Nanobody design against ribonuclease P protein component 4

Target, ribonuclease P protein component 4: MDNKDAHRIAKKRIEYLLALAESEALRDNFLRGKRYVELARRIGLRTNTSMPKGFMYCRKCLNPLIPGKNCHVRLRSNRVVIHCHNCGNIKRIPYLKEKRKAKKCQGFQEPS

Starting nanobody, with residues numbered sequentially along the chain: EVQLVESGGGLVQAGGSLRLSCVASGIDFSRRRMAWYRQPPGNERDWVATIERTGTTYADSVKGRFTVSRDNAKNTLYLQMNSLEPEDTATYYCWDYYDQIWGQGTLVTVSS

A model of the two together, with the target as the first chain:
């Protein structure tokens, strides 16, 4: 299988599953939302396809994160701090202006 | 390069209304997770509302008074603020979860 085709198919599947996860989390169905995130992550690992940058989920308990429902988001020390209410995990995202053209050259890129 | 520009802030009396805008350039953010935050004078920046792909969420302090929406044709995110209280006085920022970038903010002052 061509790796570009596998990544393209996996991205579509992941996007679909994450839309379902978000929909379930918005309706307070957090267990079902978690299951969709687990499936999407499994597909990503199997096909070496990263999770989308804009999807928020807890990397410890794998719940989709919805501010105001199961997490809160604050600005602390020039970082965006996300606190998962399910397991207590805290994720800190740098928000400082990265060099616009040098975003790829930061030396840290993670699967989302 | 992605830029977010907030506008619409100003001085308003308690009980009044304002509509804030956040215009994005350099990208189409019609399906992105976007948020409004606010920073009261001398305090930390706190979450106000998030617009997801399939829904919206609000901080308890603004629920029922604030409405977030977007106009995809104009790449613009809106925050309609009604029944304003002096405690709503803050600089309001929009946030793009995808590119992890802030706007410059727009000041809202609510007088008693």

All structures and effects on binding described here are computed, and none has been measured.

1. What happens when the nanobody receives E52L and T57N, both in CDR2? Predicted affinity increases greatly. Binder E52 lay against target E22 and L26, putting two negative charges close together. Leucine keeps those contacts without the charge, which plausibly relieves repulsion. N57 preserves the threonine's contact with target I66 and its hydrogen bond to the P67 backbone, and also reaches K69. The credit cannot be divided between the replacements, and both enter the parent sequence, the best design so far.

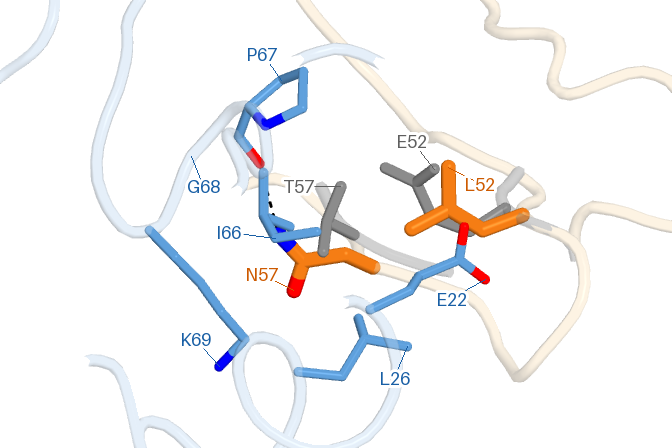
E52L and T57N beside target E22, L26 and I66 to K69, with old side chains in gray, new ones in orange and target residues in blue. These views use one predicted model apiece and draw its polar contacts as dashes; some don't hold up in repeat predictions, and the text doesn't count them.

2. How does the nanobody fare with T54R and G55K in CDR2? This mutant underperforms badly in silico and has no reliable binding pose. Binder T54 nestled against target A19 and S23 and hydrogen-bonded to E22, while G55 only grazed E22 and L26. Positive charges might seem suited to the acidic E22, but two long side chains probably cannot fit so close to its helix. Neither is kept.

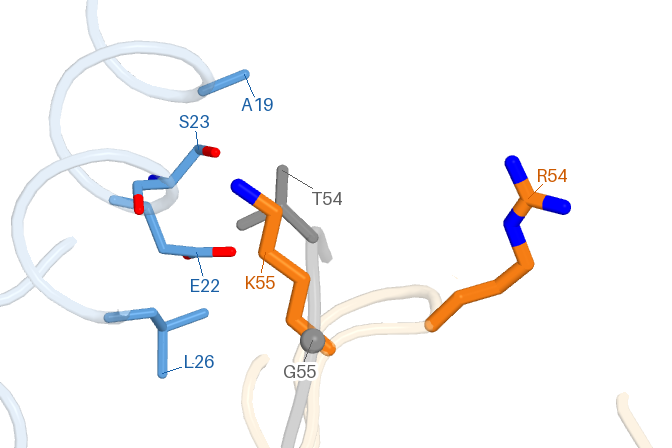
T54R and G55K near target A19, E22, S23 and L26, with the mutant laid onto the parent's pose.

3. What is the effect of Q100D in CDR3? It is expected to hurt binding. Binder Q100 rested against target I93 and L96, whereas aspartate only brushes V80, P94 and L96. A shorter, charged side chain seems a poorer partner for this nonpolar patch, and Q100 stays.

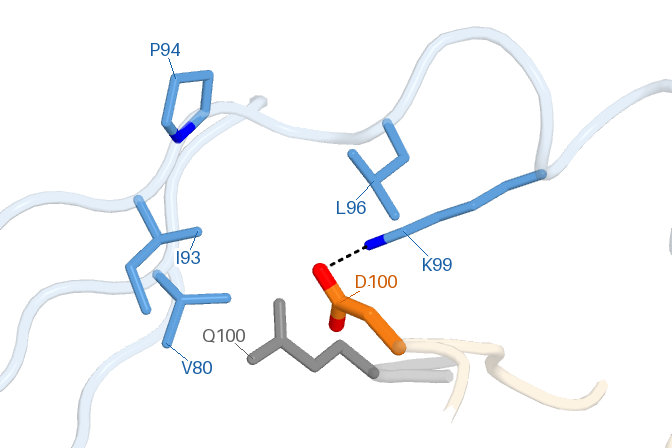
Q100D with target V80, I93, P94, L96 and K99.

4. What does N57R do in CDR2? Predicted affinity decreases sharply, and the model finds no convincing placement for the nanobody. Binder N57 touched target I66 and K69 and hydrogen-bonded to the P67 backbone. Arginine may be too long to keep that bond, and it would bring a positive charge toward K69. The parent sequence is unchanged.

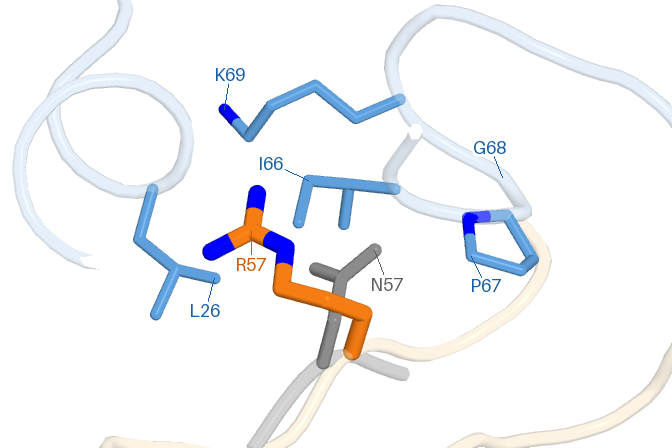
N57R with target L26, I66, P67, G68 and K69.

5. How do the CDR3 replacements Y97K and Y98L turn out? Together they are expected to hurt a great deal. Binder Y97 lay on target M56, and Y98 on K53 and G54. The mutant's pose is too uncertain to assign new contacts. Exchanging a ring for a charge beside the nonpolar M56 is a possible cause, though leucine may share the blame. Both are dropped.

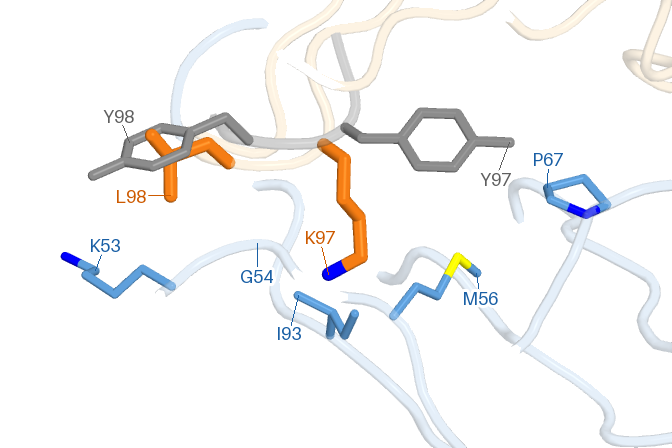
Y97K and Y98L with target K53, G54, M56, P67 and I93.

6. How do Y97F and Y98R turn out at the same CDR3 positions? The mutant outperforms the parent sequence in silico. Binder F97 keeps the contact with target M56 and adds P67, both natural partners for a nonpolar ring. R98 lies along target K53 and G54 as the tyrosine did. Elsewhere, binder E44 gains a salt bridge to target R74 and I101 meets target Y95, while N57 loses touch with I66. Neither replacement is tested alone, and both join the parent sequence.

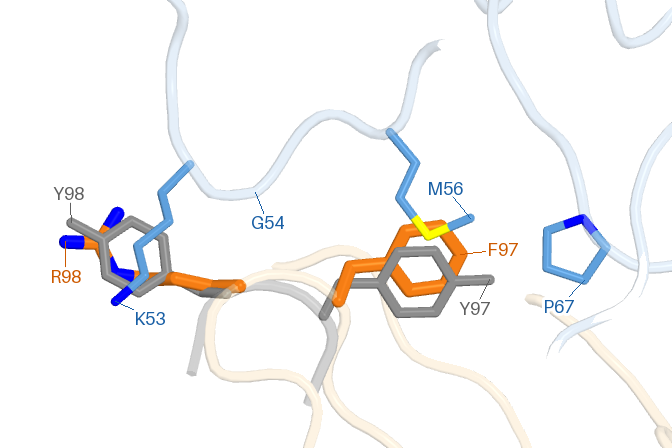
Y97F and Y98R with target K53, G54, M56 and P67.

7. What follows from L52N in CDR2? A large decrease in predicted affinity follows, with no dependable pose. Binder L52 was in contact with target E22, L26 and I66. Asparagine is similar in size but polar, so the result suggests that avoiding negative charge is not enough and that nonpolar contact matters here. Leucine remains.

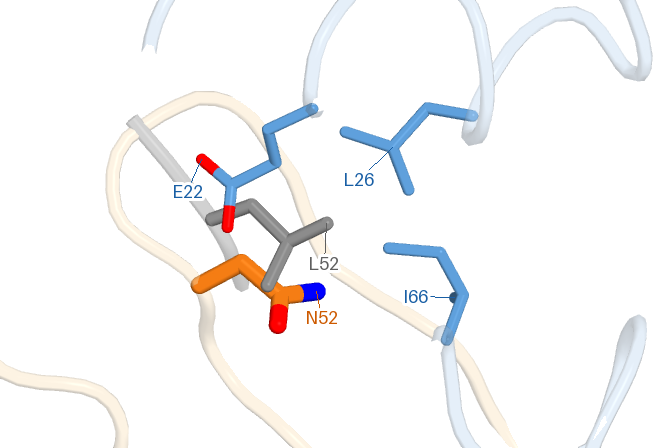
L52N with target E22, L26 and I66.

8. What happens with R33Y in CDR1 and L52E in CDR2? The combination falls far short of the parent sequence in silico. Binder R33 formed a salt bridge with target E22 and touched F55, whereas tyrosine rests on M56 with no such bridge. Glutamate at 52 gives up target L26 and I66 and again sits near E22. Removing an attraction and restoring a repulsion at the same target residue probably both contribute, so the parent sequence keeps R33 and L52.

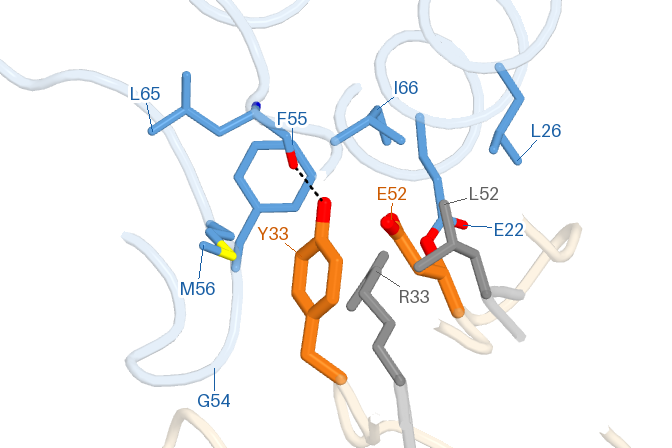
R33Y and L52E with target E22, L26, G54, F55, M56, L65 and I66.

9. What is the effect of L52I in CDR2? It is expected to hurt substantially. Isoleucine still touches target E22 and L26 but misses I66, and the nanobody shifts. The backbone hydrogen bonds linking binder R53 and T54 to target E22 disappear, as does the salt bridge from binder E44 to target R74. Isoleucine branches closer to the backbone than leucine, and that difference in shape may be enough to unseat the loop. It is not retained.

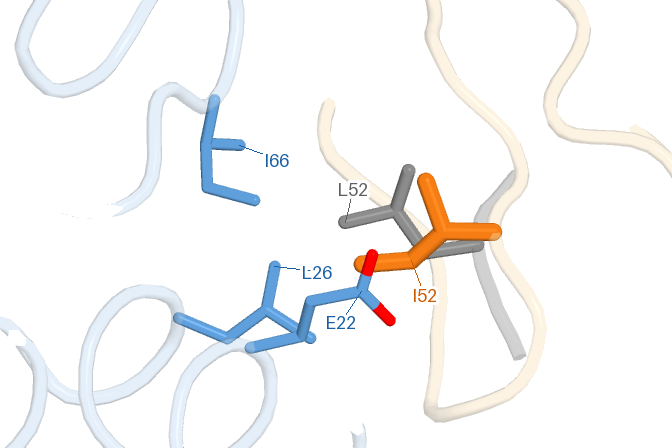
L52I with target E22, L26 and I66.

10. How does a mutant with L52F in CDR2 and I101F in CDR3 perform? Its predicted affinity decreases steeply. Binder F52 keeps target E22, L26 and I66 and adds P67, but the pose moves and binder T54 loses its A19 contact and its backbone hydrogen bond with E22. F101 has no stable partner, whereas I101 touched target Y95. Binder Y37 and R45 gain contacts with target L75, apparently without compensating. Either ring could be too bulky, and both are discarded.

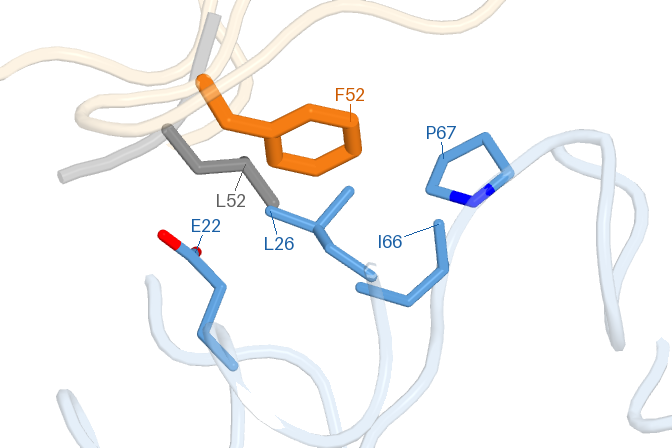
L52F with target E22, L26, I66 and P67.

11. What do T50K and T54S do in CDR2? They are expected to hurt severely, and no trustworthy pose emerges. Binder T50 only skimmed target P67, while T54 touched A19, E22 and S23 and hydrogen-bonded to E22. Serine keeps the hydroxyl but lacks threonine's methyl group, and lysine adds length and charge near P67. Either could be responsible, and both threonines stay.

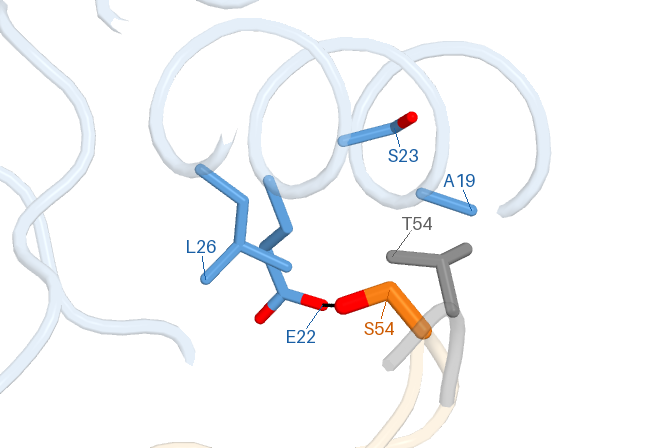
T54S with target A19, E22, S23 and L26.

12. What results from L52V in CDR2 with I101L in CDR3? In silico, the mutant underperforms by a wide margin, and its pose shifts. Binder V52 touches only target E22, apparently too short to reach L26 and I66. L101 does not hold the contact that isoleucine made with target Y95. Both replacements preserve nonpolar character, which suggests that shape matters in at least one of these places. Neither is carried forward.

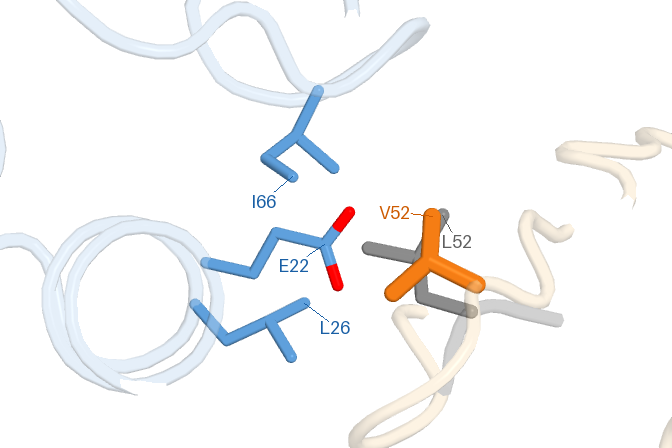
L52V with target E22, L26 and I66.

13. What does T56N do in CDR2? Predicted affinity is essentially unchanged. Threonine and asparagine alike make only glancing contact with target L26, so exchanging one small polar residue for another probably alters little at this edge of the interface. The parent sequence retains T56.

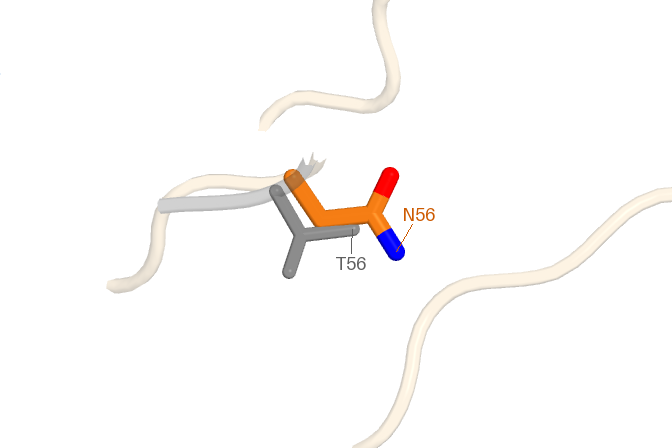
T56N, with no target residue close enough to be drawn.

14. How do N57G in CDR2 and I101K in CDR3 affect the design? Predicted affinity decreases markedly. Binder G57 loses the hydrogen bond to the target P67 backbone and the contact with K69, and merely grazes L26. K101 leaves target Y95 and sits near the like-charged R100. The pose shifts, and binder W102 loses its backbone hydrogen bond with Y95. Lost anchoring and new repulsion are both plausible causes, and neither replacement is adopted.

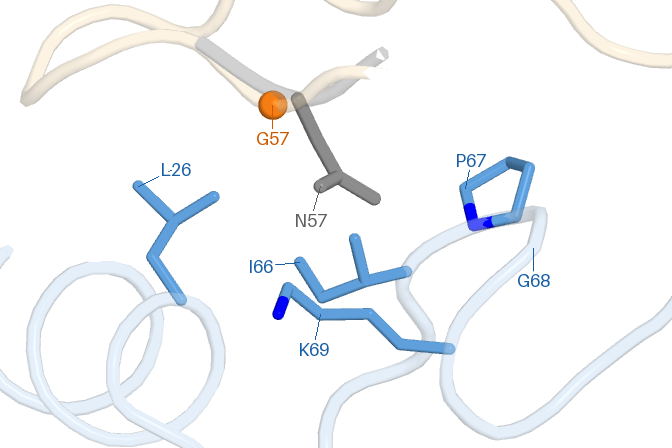
N57G with target L26, I66, P67, G68 and K69.

15. What is the outcome of L52R in CDR2 with W95F in CDR3? The pair performs far below the parent sequence in silico, with no well-defined pose. Arginine could in principle pair with target E22, but it would also put a charge where leucine met L26 and I66. Phenylalanine offers less surface than binder W95, which lay against target M56 and V73. Their effects cannot be separated, and both are set aside.

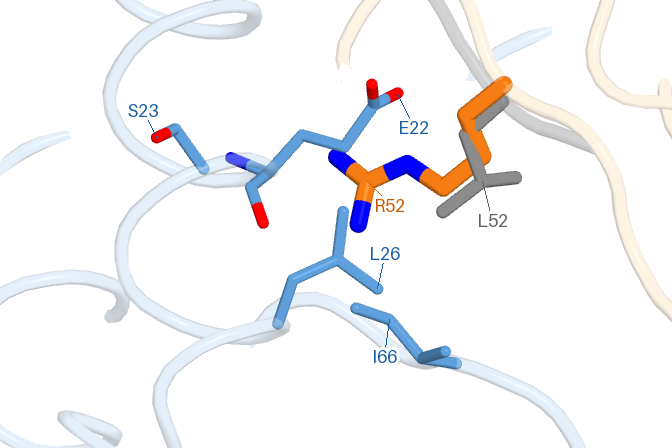
L52R near target E22, S23, L26 and I66, with the mutant laid onto the parent's pose.

16. What happens with G55Y in CDR2? It is expected to hurt greatly, and the nanobody's placement becomes uncertain. Binder G55 made only faint contact with target E22 and L26, yet that does not mean there is space to fill. The loop may need glycine's small size or its unusual backbone freedom, which would also fit the result of the mutant containing G55K. Glycine stays.

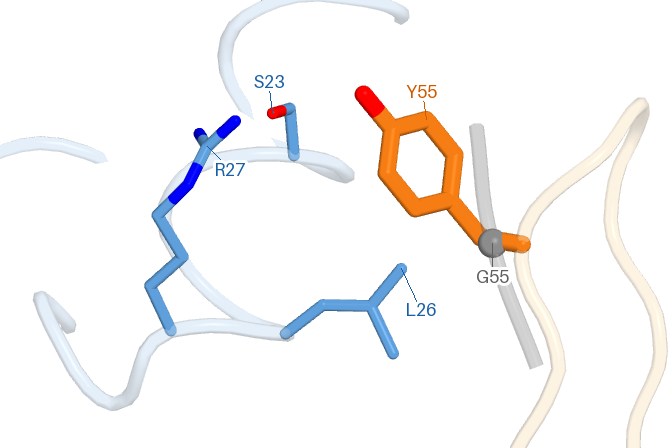
G55Y near target S23, L26 and R27, with the mutant laid onto the parent's pose.

17. What happens with D99E in CDR3? It is expected to help. Binder D99 had no lasting contact with the target, whereas E99 forms a salt bridge with target K53. The extra methylene group probably brings the same charge within reach of the lysine. Binder D46 also gains a salt bridge to target R74, although L52 loses contact with I66. E99 becomes part of the parent sequence.

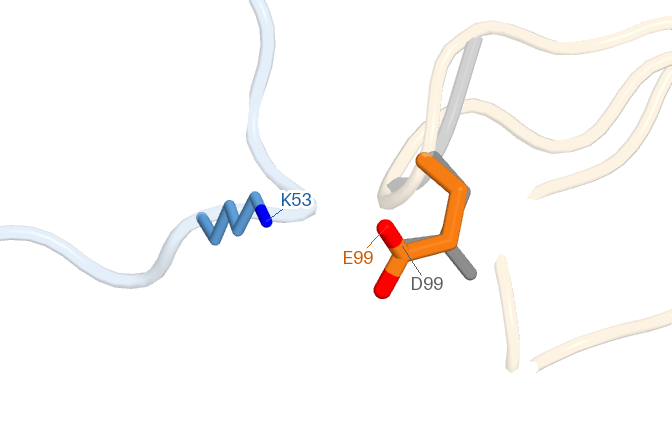
D99E with target K53.

18. How does the nanobody fare with R33Y in CDR1 and N57A in CDR2? Predicted affinity decreases a great deal. Binder Y33 touches target E22, F55 and M56, but a hydrogen bond to E22 takes the place of the salt bridge. A57 loses the bond to the target P67 backbone and the K69 contact, and binder T54 comes away from A19 and S23. New contacts with target V80 and I93 seem not to offset these losses. Neither replacement is isolated, and neither is kept.

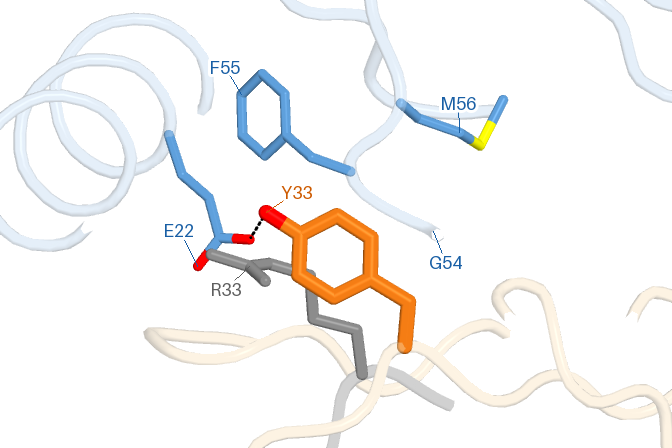
R33Y with target E22, G54, F55 and M56.

The best design overall is mutant 17, which carries E52L, T57N, Y97F, Y98R and D99E. It far outperforms the starting nanobody in silico, and its interface is modelled with confidence.

Final sequence: EVQLVESGGGLVQAGGSLRLSCVASGIDFSRRRMAWYRQPPGNERDWVATILRTGTNYADSVKGRFTVSRDNAKNTLYLQMNSLEPEDTATYYCWDFREQIWGQGTLVTVSS

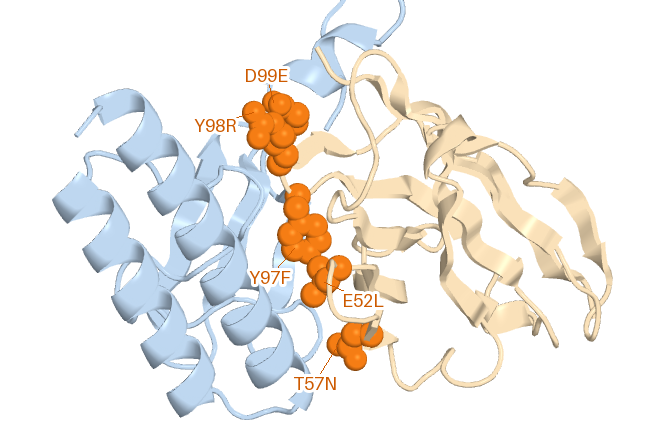
The whole final complex, with the target in pale blue, the binder in pale orange and side chains that differ from the start as orange spheres.

At the target helix bearing A19, E22, S23 and L26, the predictions favor a close fit. Binder R33 supplies a positive partner for E22, T54 adds hydrogen bonds from a compact side chain, and G55 takes up little room. Position 52 does best with leucine, since every mutant that replaces it, even with isoleucine alone, fares much worse.

At the target's loops, the predictions favor a small polar residue such as N57 to bond with the P67 backbone, an aromatic ring such as F97 against M56 and P67, and an acid long enough to reach K53, as E99 does. Binder I101 and W102 provide nonpolar surface for target Y95, W47 covers P67 and G68, and the framework acids E44 and D46 complement the basic strand bearing R74 and R76.

The predictions argue against negative charge beside target E22, bulky side chains at binder positions 54, 55 and 57, and aspartate at binder position 100. They also discourage giving up R33 or I101, although those residues are only ever replaced alongside others.